Fitting a Nanobody to a Helical Surface of a TIGR02444 Family Protein

A helical surface that mixes nonpolar and charged side chains poses a double problem, since a binder must cover the hydrophobic groups while compensating any polar group that it strips of water. The target here, a TIGR02444 family protein from Pseudomonadota, presents such a surface, and the binder is a nanobody of 114 residues. All structures and outcomes described below are computed predictions, and none is an experimental measurement.

Target sequence: MRLAVFAAGTMLALVAQAQSAPSRYEFDRPQLLAQQLLWGVVHGVRLLGMACHRRGDQAAALAYVAWLDQQWPRIRAAERELSRHYFDREQVPMEAIDAALKLRPALERPDSELGEACATLPAALATPRYDLERYYQEKLKQ

Starting nanobody: QVQLVESGGGLVQVGGSLRLSCVVSGSINRIYIMGWYRQAPGKRREMVADILDEESIKYAGSVKGRFTISRDNAKKTSYLQMNNVKPEDTGVYYCRLLRGSDYWGQGTQVTVSS

This is the structural model for those sequences.
Amino acid sequence: MRLAVFAAGTMLALVAQAQSAPSRYEFDRPQLLAQQLLWGVVHGVRLLGMACHRRGDQAAALAYVAWLDQQWPRIRAAERELSRHYFDREQVPMEAIDAALKLRPALERPDSELGEACATLPAALATPRYDLERYYQEKLKQ
Amino acid sequence: QVQLVESGGGLVQVGGSLRLSCVVSGSINRIYIMGWYRQAPGKRREMVADILDEESIKYAGSVKGRFTISRDNAKKTSYLQMNNVKPEDTGVYYCRLLRGSDYWGQGTQVTVSS
């Protein structure tokens, strides 16, 4: 039975769909590309976590904040590299990086699907898929 | 080591306004939820408002439209603007910070008088 795999895949598909148009990605620079792709993951999780907080799903909101805190060193490294690449600065607002990658500013899910997405978010963030250092290293090898 | 210090509590007339502040001390530059809770005598502590950022704010139904939560990340400060206060708003107000761990301030008293 692949029901649980499909639910995890749905979560991954949502995050992957946050990617911007190909012309803004550096396919010939593996370290930069890995951080661009990682930023897409962070962006998608942030949109969902914020939506879950707004609808009152406290468990999902807390899992999101805990995940961000735990993953912050890798996120900060990507923020620094992308800020340098796009803006020649050590740090810019996250929204500026989102815009440079042409990531969508809002979640493209109907409210009817948010309940299940929020309910599964804590478990999803605990999986190896959302260990951002592991994610970064895997993307470097592609 | 994270510490939360509330201020701005006191006596306020029914229909009046009061602004509470919560300053976060310690080394913290990451995303977290800041909240305000209150406890009236003989009642459970209840959520009043919390804020993740300017686009993600939640209020208790009893205060919506009267209270406003905000935060200033540069000053590591959360604010609760209390307008049109009512006797049932009387209680000890606590600041809460959530970032994997759960941190509480010592509380500040708000008393609404007629």

Numbering runs sequentially along each chain and follows no antibody scheme. Target residues are always marked as such, and all others belong to the binder. In the starting model, CDR2 gathers around target H53: D50 and S56 hydrogen-bond to it, and L52 lies against it and target M50 and Y64. In CDR1, I31 meets target L68 and I33 meets target A61 and V65, while L98 of CDR3 rests on target L62. Each trial applies replacements chosen by a script to the running best, initially the starting design.

For I31L, L52H and G100L, the first trial, the predicted outcome is a loss of affinity. The variant has no reliable placement on the target, so its contacts cannot be read. A polar histidine may be a poor substitute for L52 beside target M50 and Y64, but the three replacements cannot be separated.

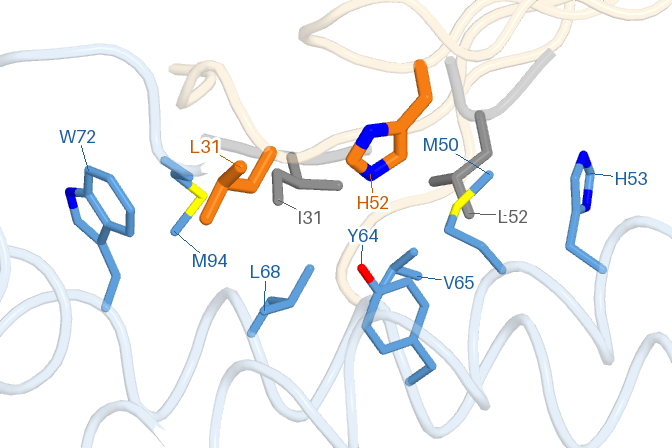
L52H and I31L near target M50, H53, Y64 and L68, with old side chains in gray, new ones in orange and target residues in blue. These views use one predicted model apiece and draw its polar contacts as dashes; only those that persist from model to model count as bonds in the text.

In trial 2, S56W seems to hurt predicted binding. The serine hydrogen-bonds to target H53 and the backbone of target M50, whereas the tryptophan variant finds no dependable pose. A large indole probably cannot fit where a small hydroxyl approaches the helix so closely.

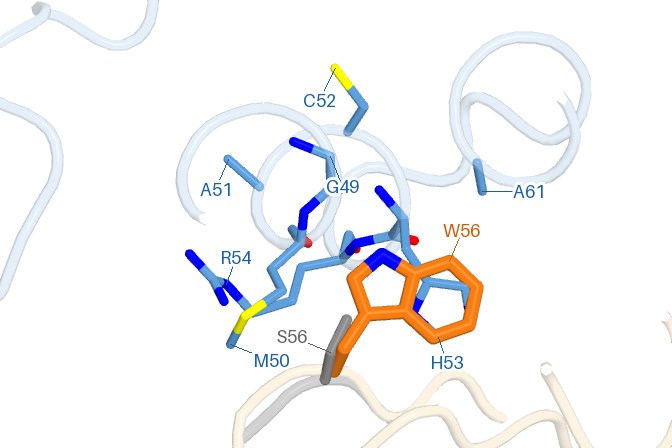
S56W laid onto the earlier design's pose, beside target G49, M50, H53 and R54.

Judged against the running best, I57P, L98K and G100D in trial 3 confer diminished binding in the model. The pose is again uncertain. Lysine puts a charge where L98 covers target L62, and proline could distort the backbone next to S56, but either explanation is conjecture.

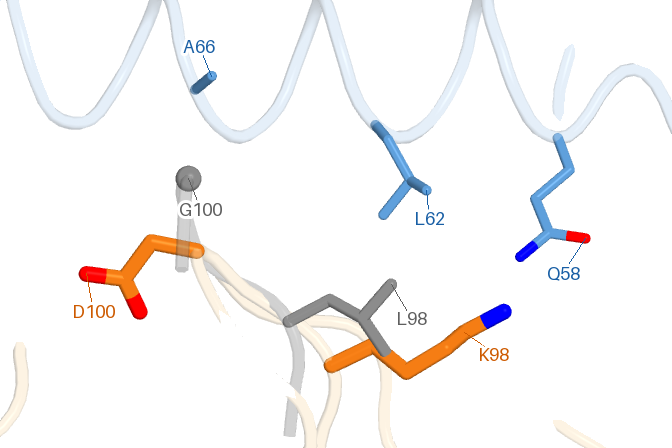
L98K and G100D beside target Q58, L62 and A66.

Trial 4, combining R30Y, Y32E and I33R, can be read as a downgrade to predicted binding. R30 and Y32 only graze the target beforehand, while I33 sits on nonpolar target A61 and V65. Arginine plausibly suits that patch poorly, although no trustworthy pose is available to check this.

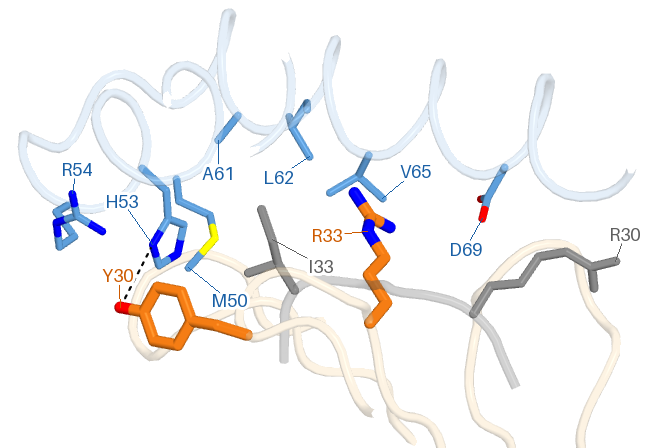
I33R and R30Y with target H53, A61, V65 and D69.

Under Y32H and D53N in trial 5, predicted affinity holds steady. Old and new residues alike merely brush the target, position 32 at target V65 and position 53 at target M50. The hydrogen bond from D50 to target H53 disappears without evident net cost, and the starting design remains the running best.

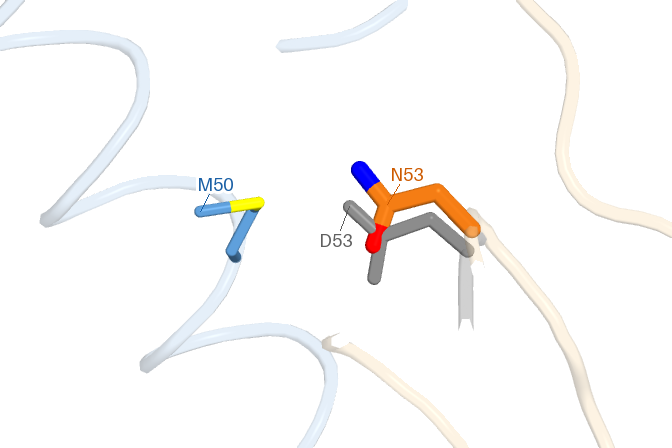
D53N next to target M50.

For I33L alone, trial 6 predicts a gain of affinity. The leucine lies against target H53 instead of target A61 and V65, and neighbouring Y32 now settles onto target V65, L68 and D69. Moving the side chain's branch point seems to reseat CDR1, outweighing the lost contacts of I31, E55 and K58 with target L68, R54 and G56, respectively. I33L is carried forward.

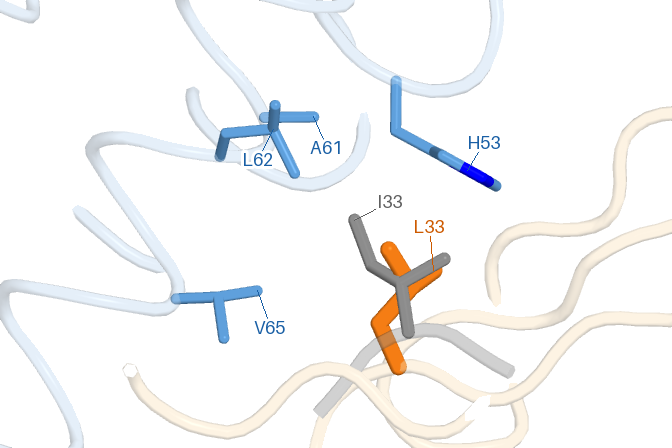
I33L among target H53, A61, L62 and V65.

In trial 7, Y32F, K58R and R99N appear to help modelled binding. F32 keeps the packing of the tyrosine and extends it to target W72. Where K58 hardly reaches the surface, R58 hydrogen-bonds to target H53 and Q58 and lies along target H53, R54 and G56, as suits a broad guanidinium with several donors. N99 gives up a salt bridge to target D69. No single replacement can take the credit, and all three enter the running best.

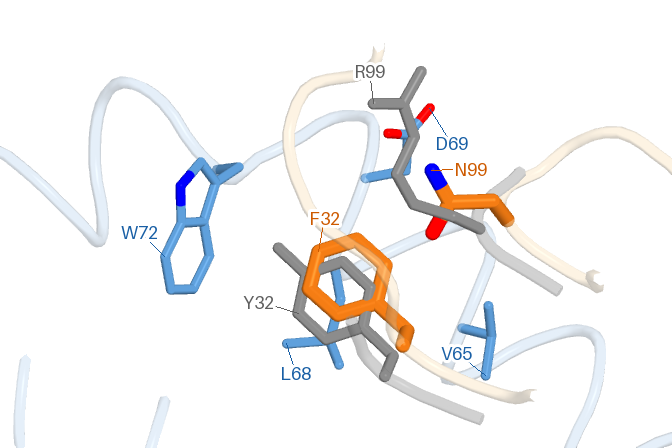
Y32F and R99N beside target V65, L68, D69 and W72.

Compared with this new running best, R30G in trial 8 confers no appreciable change in predicted binding. The packing of R30 on target W72 fades, and F32 loses its hold on target V65, L68 and D69. New contacts may compensate, including I31 on target L68 and D53 on target M50. The replacement is not kept.

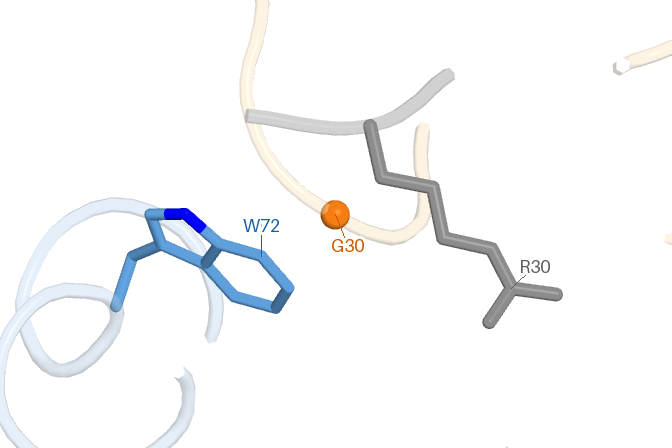
R30G near target W72, with the old binder laid onto the new pose.

S56H, in trial 9, amounts to a large downgrade to computed binding. Histidine still touches target M50, but the serine's hydrogen bonds to that residue's backbone and to target H53 are gone. Together with S56W, this suggests that the position needs a small hydrogen-bonding group and that a ring cannot substitute, even a polar one.

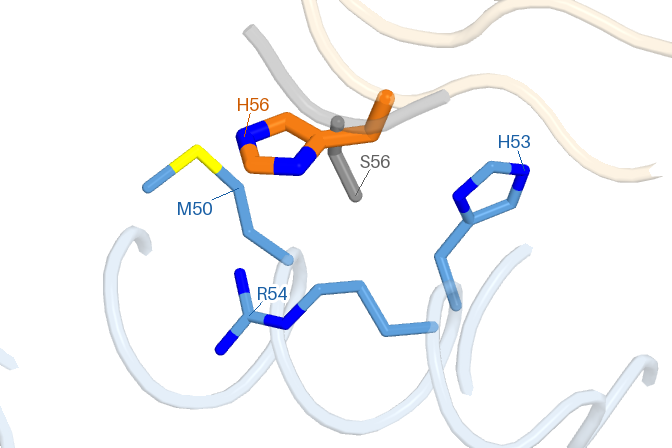
S56H beside target M50, H53 and R54.

Under L98D and G100R in trial 10, expected affinity stays about level. D98 largely releases target L62, and R100 only skims target D69. Meanwhile E54 gains a salt bridge to target R46 and a hydrogen bond to target Y64, as S56 loses its bond to the backbone of target M50. These changes may cancel, and neither replacement is retained.

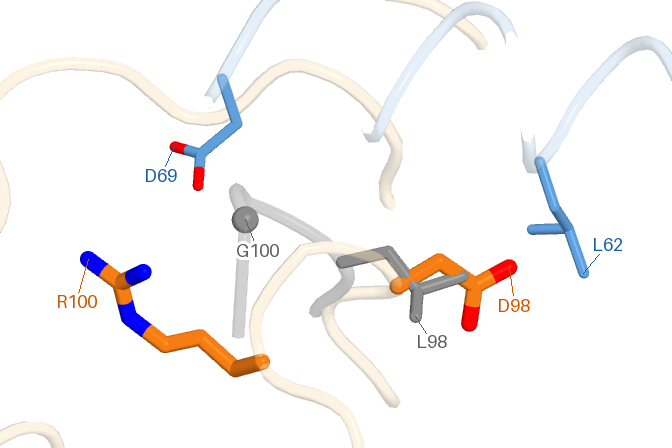
G100R and L98D near target L62 and D69, with the old binder laid onto the new pose.

For G100I in trial 11, the predicted outcome is weaker affinity. Glycine makes only glancing contact with target V65, A66 and D69, whereas isoleucine packs against target D69 and hydrogen-bonds to it through its own backbone. The added contacts do not explain the loss, although a hydrocarbon side chain may be costly beside a carboxylate.

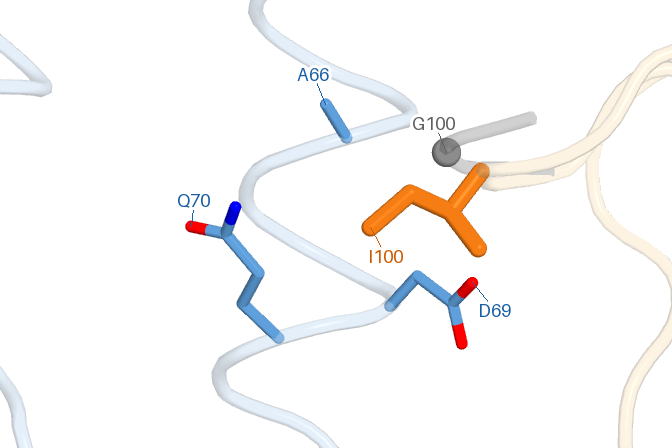
G100I beside target A66, D69 and Q70.

In trial 12, E55V seems neutral for predicted binding. Valine removes a negative charge close to target E95 and makes only slight contact with target M50. That repulsion is presumably weak, perhaps because water screens it, and E55 stays.

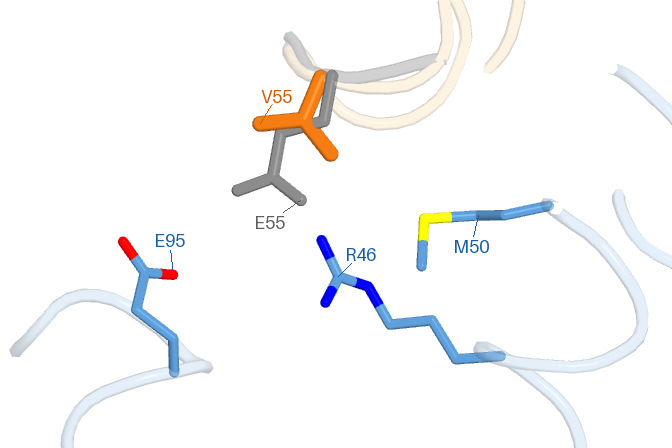
E55V with target R46, M50 and E95.

Judged against the running best, L33H in trial 13 confers greatly diminished binding in the model. Both residues pack against target V65, so contact alone does not account for the result. The likely difference is chemical, since an imidazole pays to shed water against a nonpolar surface and leucine does not.

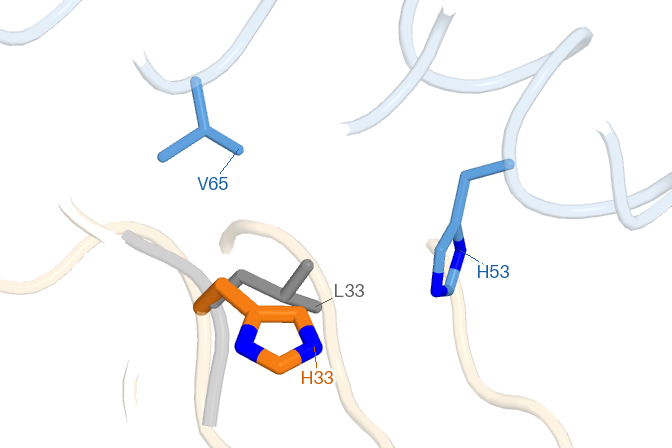
L33H near target H53 and V65.

Trial 14, with F32V, L33Q and E55R, is a predicted downgrade to binding. Valine keeps target V65 and L68 but falls short of target D69 and W72, and glutamine scarcely meets target V65. R55 forms a salt bridge with target E95 while approaching the like charge of target R46, which now pairs with D53. The new ion pairs apparently fail to repay the lost CDR1 packing, though the effects are not isolated.

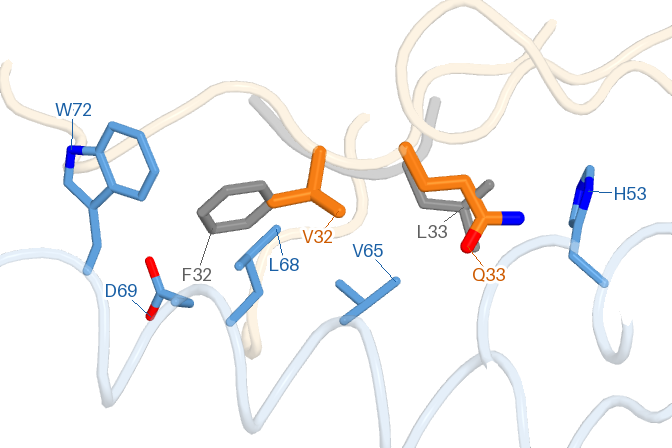
F32V and L33Q with target H53, V65, L68, D69 and W72.

Under I31L and G100S in trial 15, predicted affinity goes up. Position 31 has no stable target contact before or after. S100, in place of the loosely touching glycine, hydrogen-bonds to target D69 through both backbone and side chain, while N99 now packs on target D69 and D53 on target M50. A hydroxyl can satisfy a carboxylate as isoleucine cannot, which makes serine the more obvious contributor, but an indirect effect of L31 is not excluded. Both are carried forward.

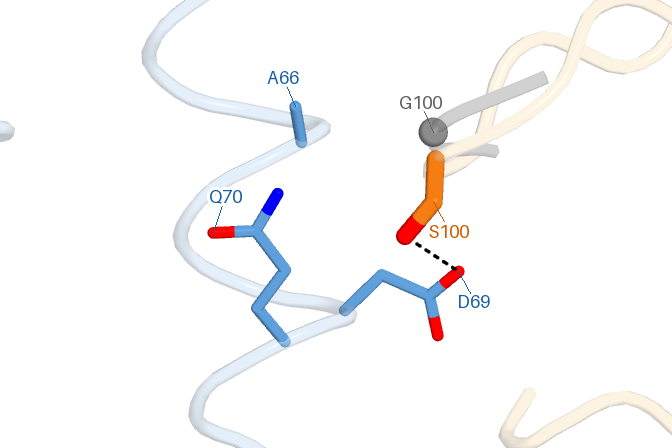
G100S beside target A66, D69 and Q70.

For R30G and R58K in trial 16, the prediction is a loss of affinity. Glycine gives up target W72, and lysine still rests on target H53 but lacks the arginine's hydrogen bonds to target H53 and Q58. The neutral result for R30G alone points toward R58K, with the caveat that it comes from an earlier running best.

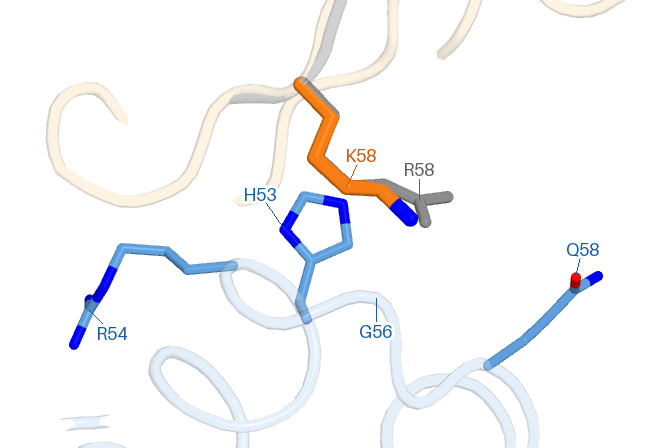
R58K among target H53, R54, G56 and Q58.

In trial 17, F32I, L52A and E55R appear to hurt modelled binding severely. I32 no longer reaches target W72, A52 keeps target H53 but loses target M50 and Y64, and R55 lacks the backbone hydrogen bond that E55 makes to target R54. Bonds from N29 to the backbone of target D69 and from R58 to target Q58 also vanish. Shrinking hydrophobic side chains in two loops at once probably loosens the whole interface.

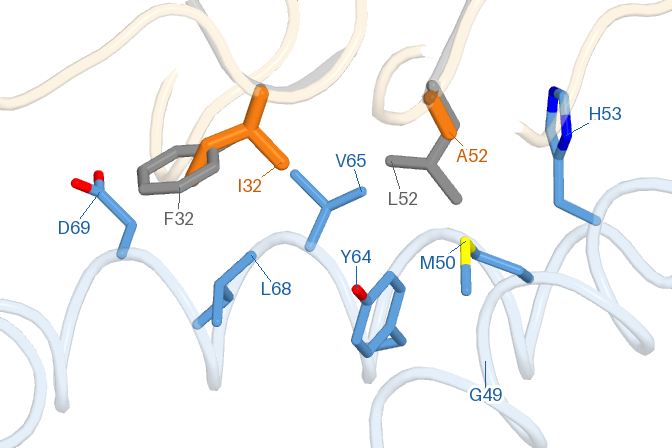
F32I and L52A with target M50, H53, Y64, V65 and L68.

Set against the running best, L52I and S56N in trial 18 confer weaker predicted binding. I52 keeps the leucine's partners and adds target V65. N56 still hydrogen-bonds to target H53 and the backbone of target M50, but the bond from its own backbone to target H53 is missing, as is that between R58 and target Q58. Even conservative changes of shape may therefore disturb the fit of CDR2, and neither is kept.

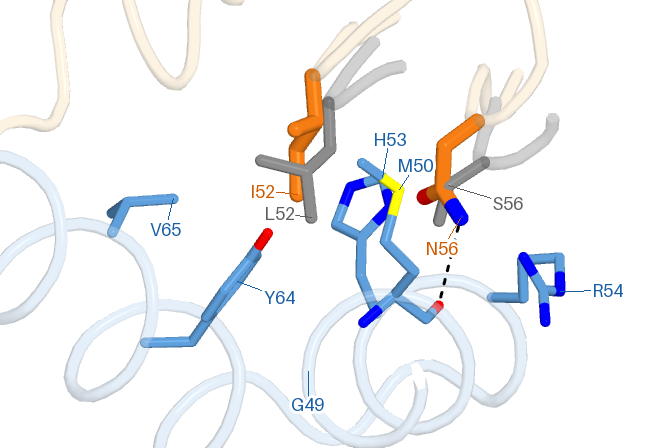
L52I and S56N with target M50, H53, Y64 and V65.

The best design overall is that of trial 15, which carries I31L, Y32F, I33L, K58R, R99N and G100S. It is predicted to bind far better than the starting nanobody, and its interface is modelled with confidence.

Final nanobody: QVQLVESGGGLVQVGGSLRLSCVVSGSINRLFLMGWYRQAPGKRREMVADILDEESIRYAGSVKGRFTISRDNAKKTSYLQMNNVKPEDTGVYYCRLLNSSDYWGQGTQVTVSS

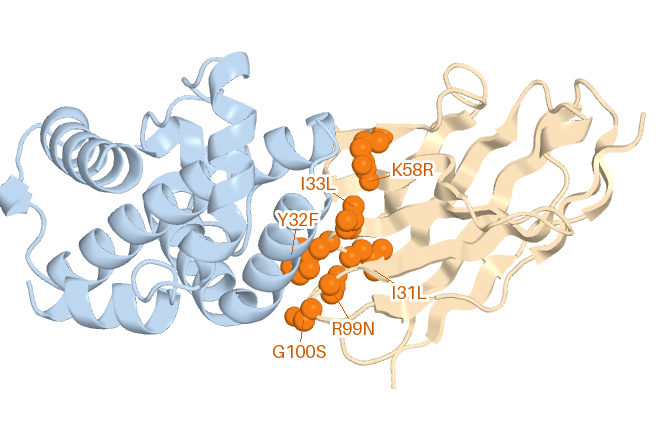
The whole final complex, with the target in pale blue, the binder in pale orange and side chains that differ from the start as orange spheres.

The predictions favor a binder that covers the nonpolar parts of these helices with well-fitting hydrophobic side chains. Phenylalanine at 32 spans target V65, L68, D69 and W72, leucine at 33 rests on target V65, and leucine at 52 covers target M50, H53 and Y64. They also favor close hydrogen-bonding partners for two polar residues: target H53 is held by D50, a small serine at 56 and an arginine at 58 that also reaches target Q58, while target D69 is met by N29 and a serine at 100. The evidence is most direct for L33 and S56, where single replacements isolate the effect, and the other preferences rest largely on combined trials or modelled contacts.

The same predictions argue against polar or charged residues at 33, bulky rings at 56 and isoleucine at 100, and more tentatively against smaller side chains at 32 and 52 or lysine at 58. Positions 30, 53, 55 and 98 each tolerate at least one replacement with little predicted effect. No variant that gains a salt bridge at the edge of the site improves on the running best, so the modelled preference is for hydrophobic fit supported by well-placed hydrogen bonds.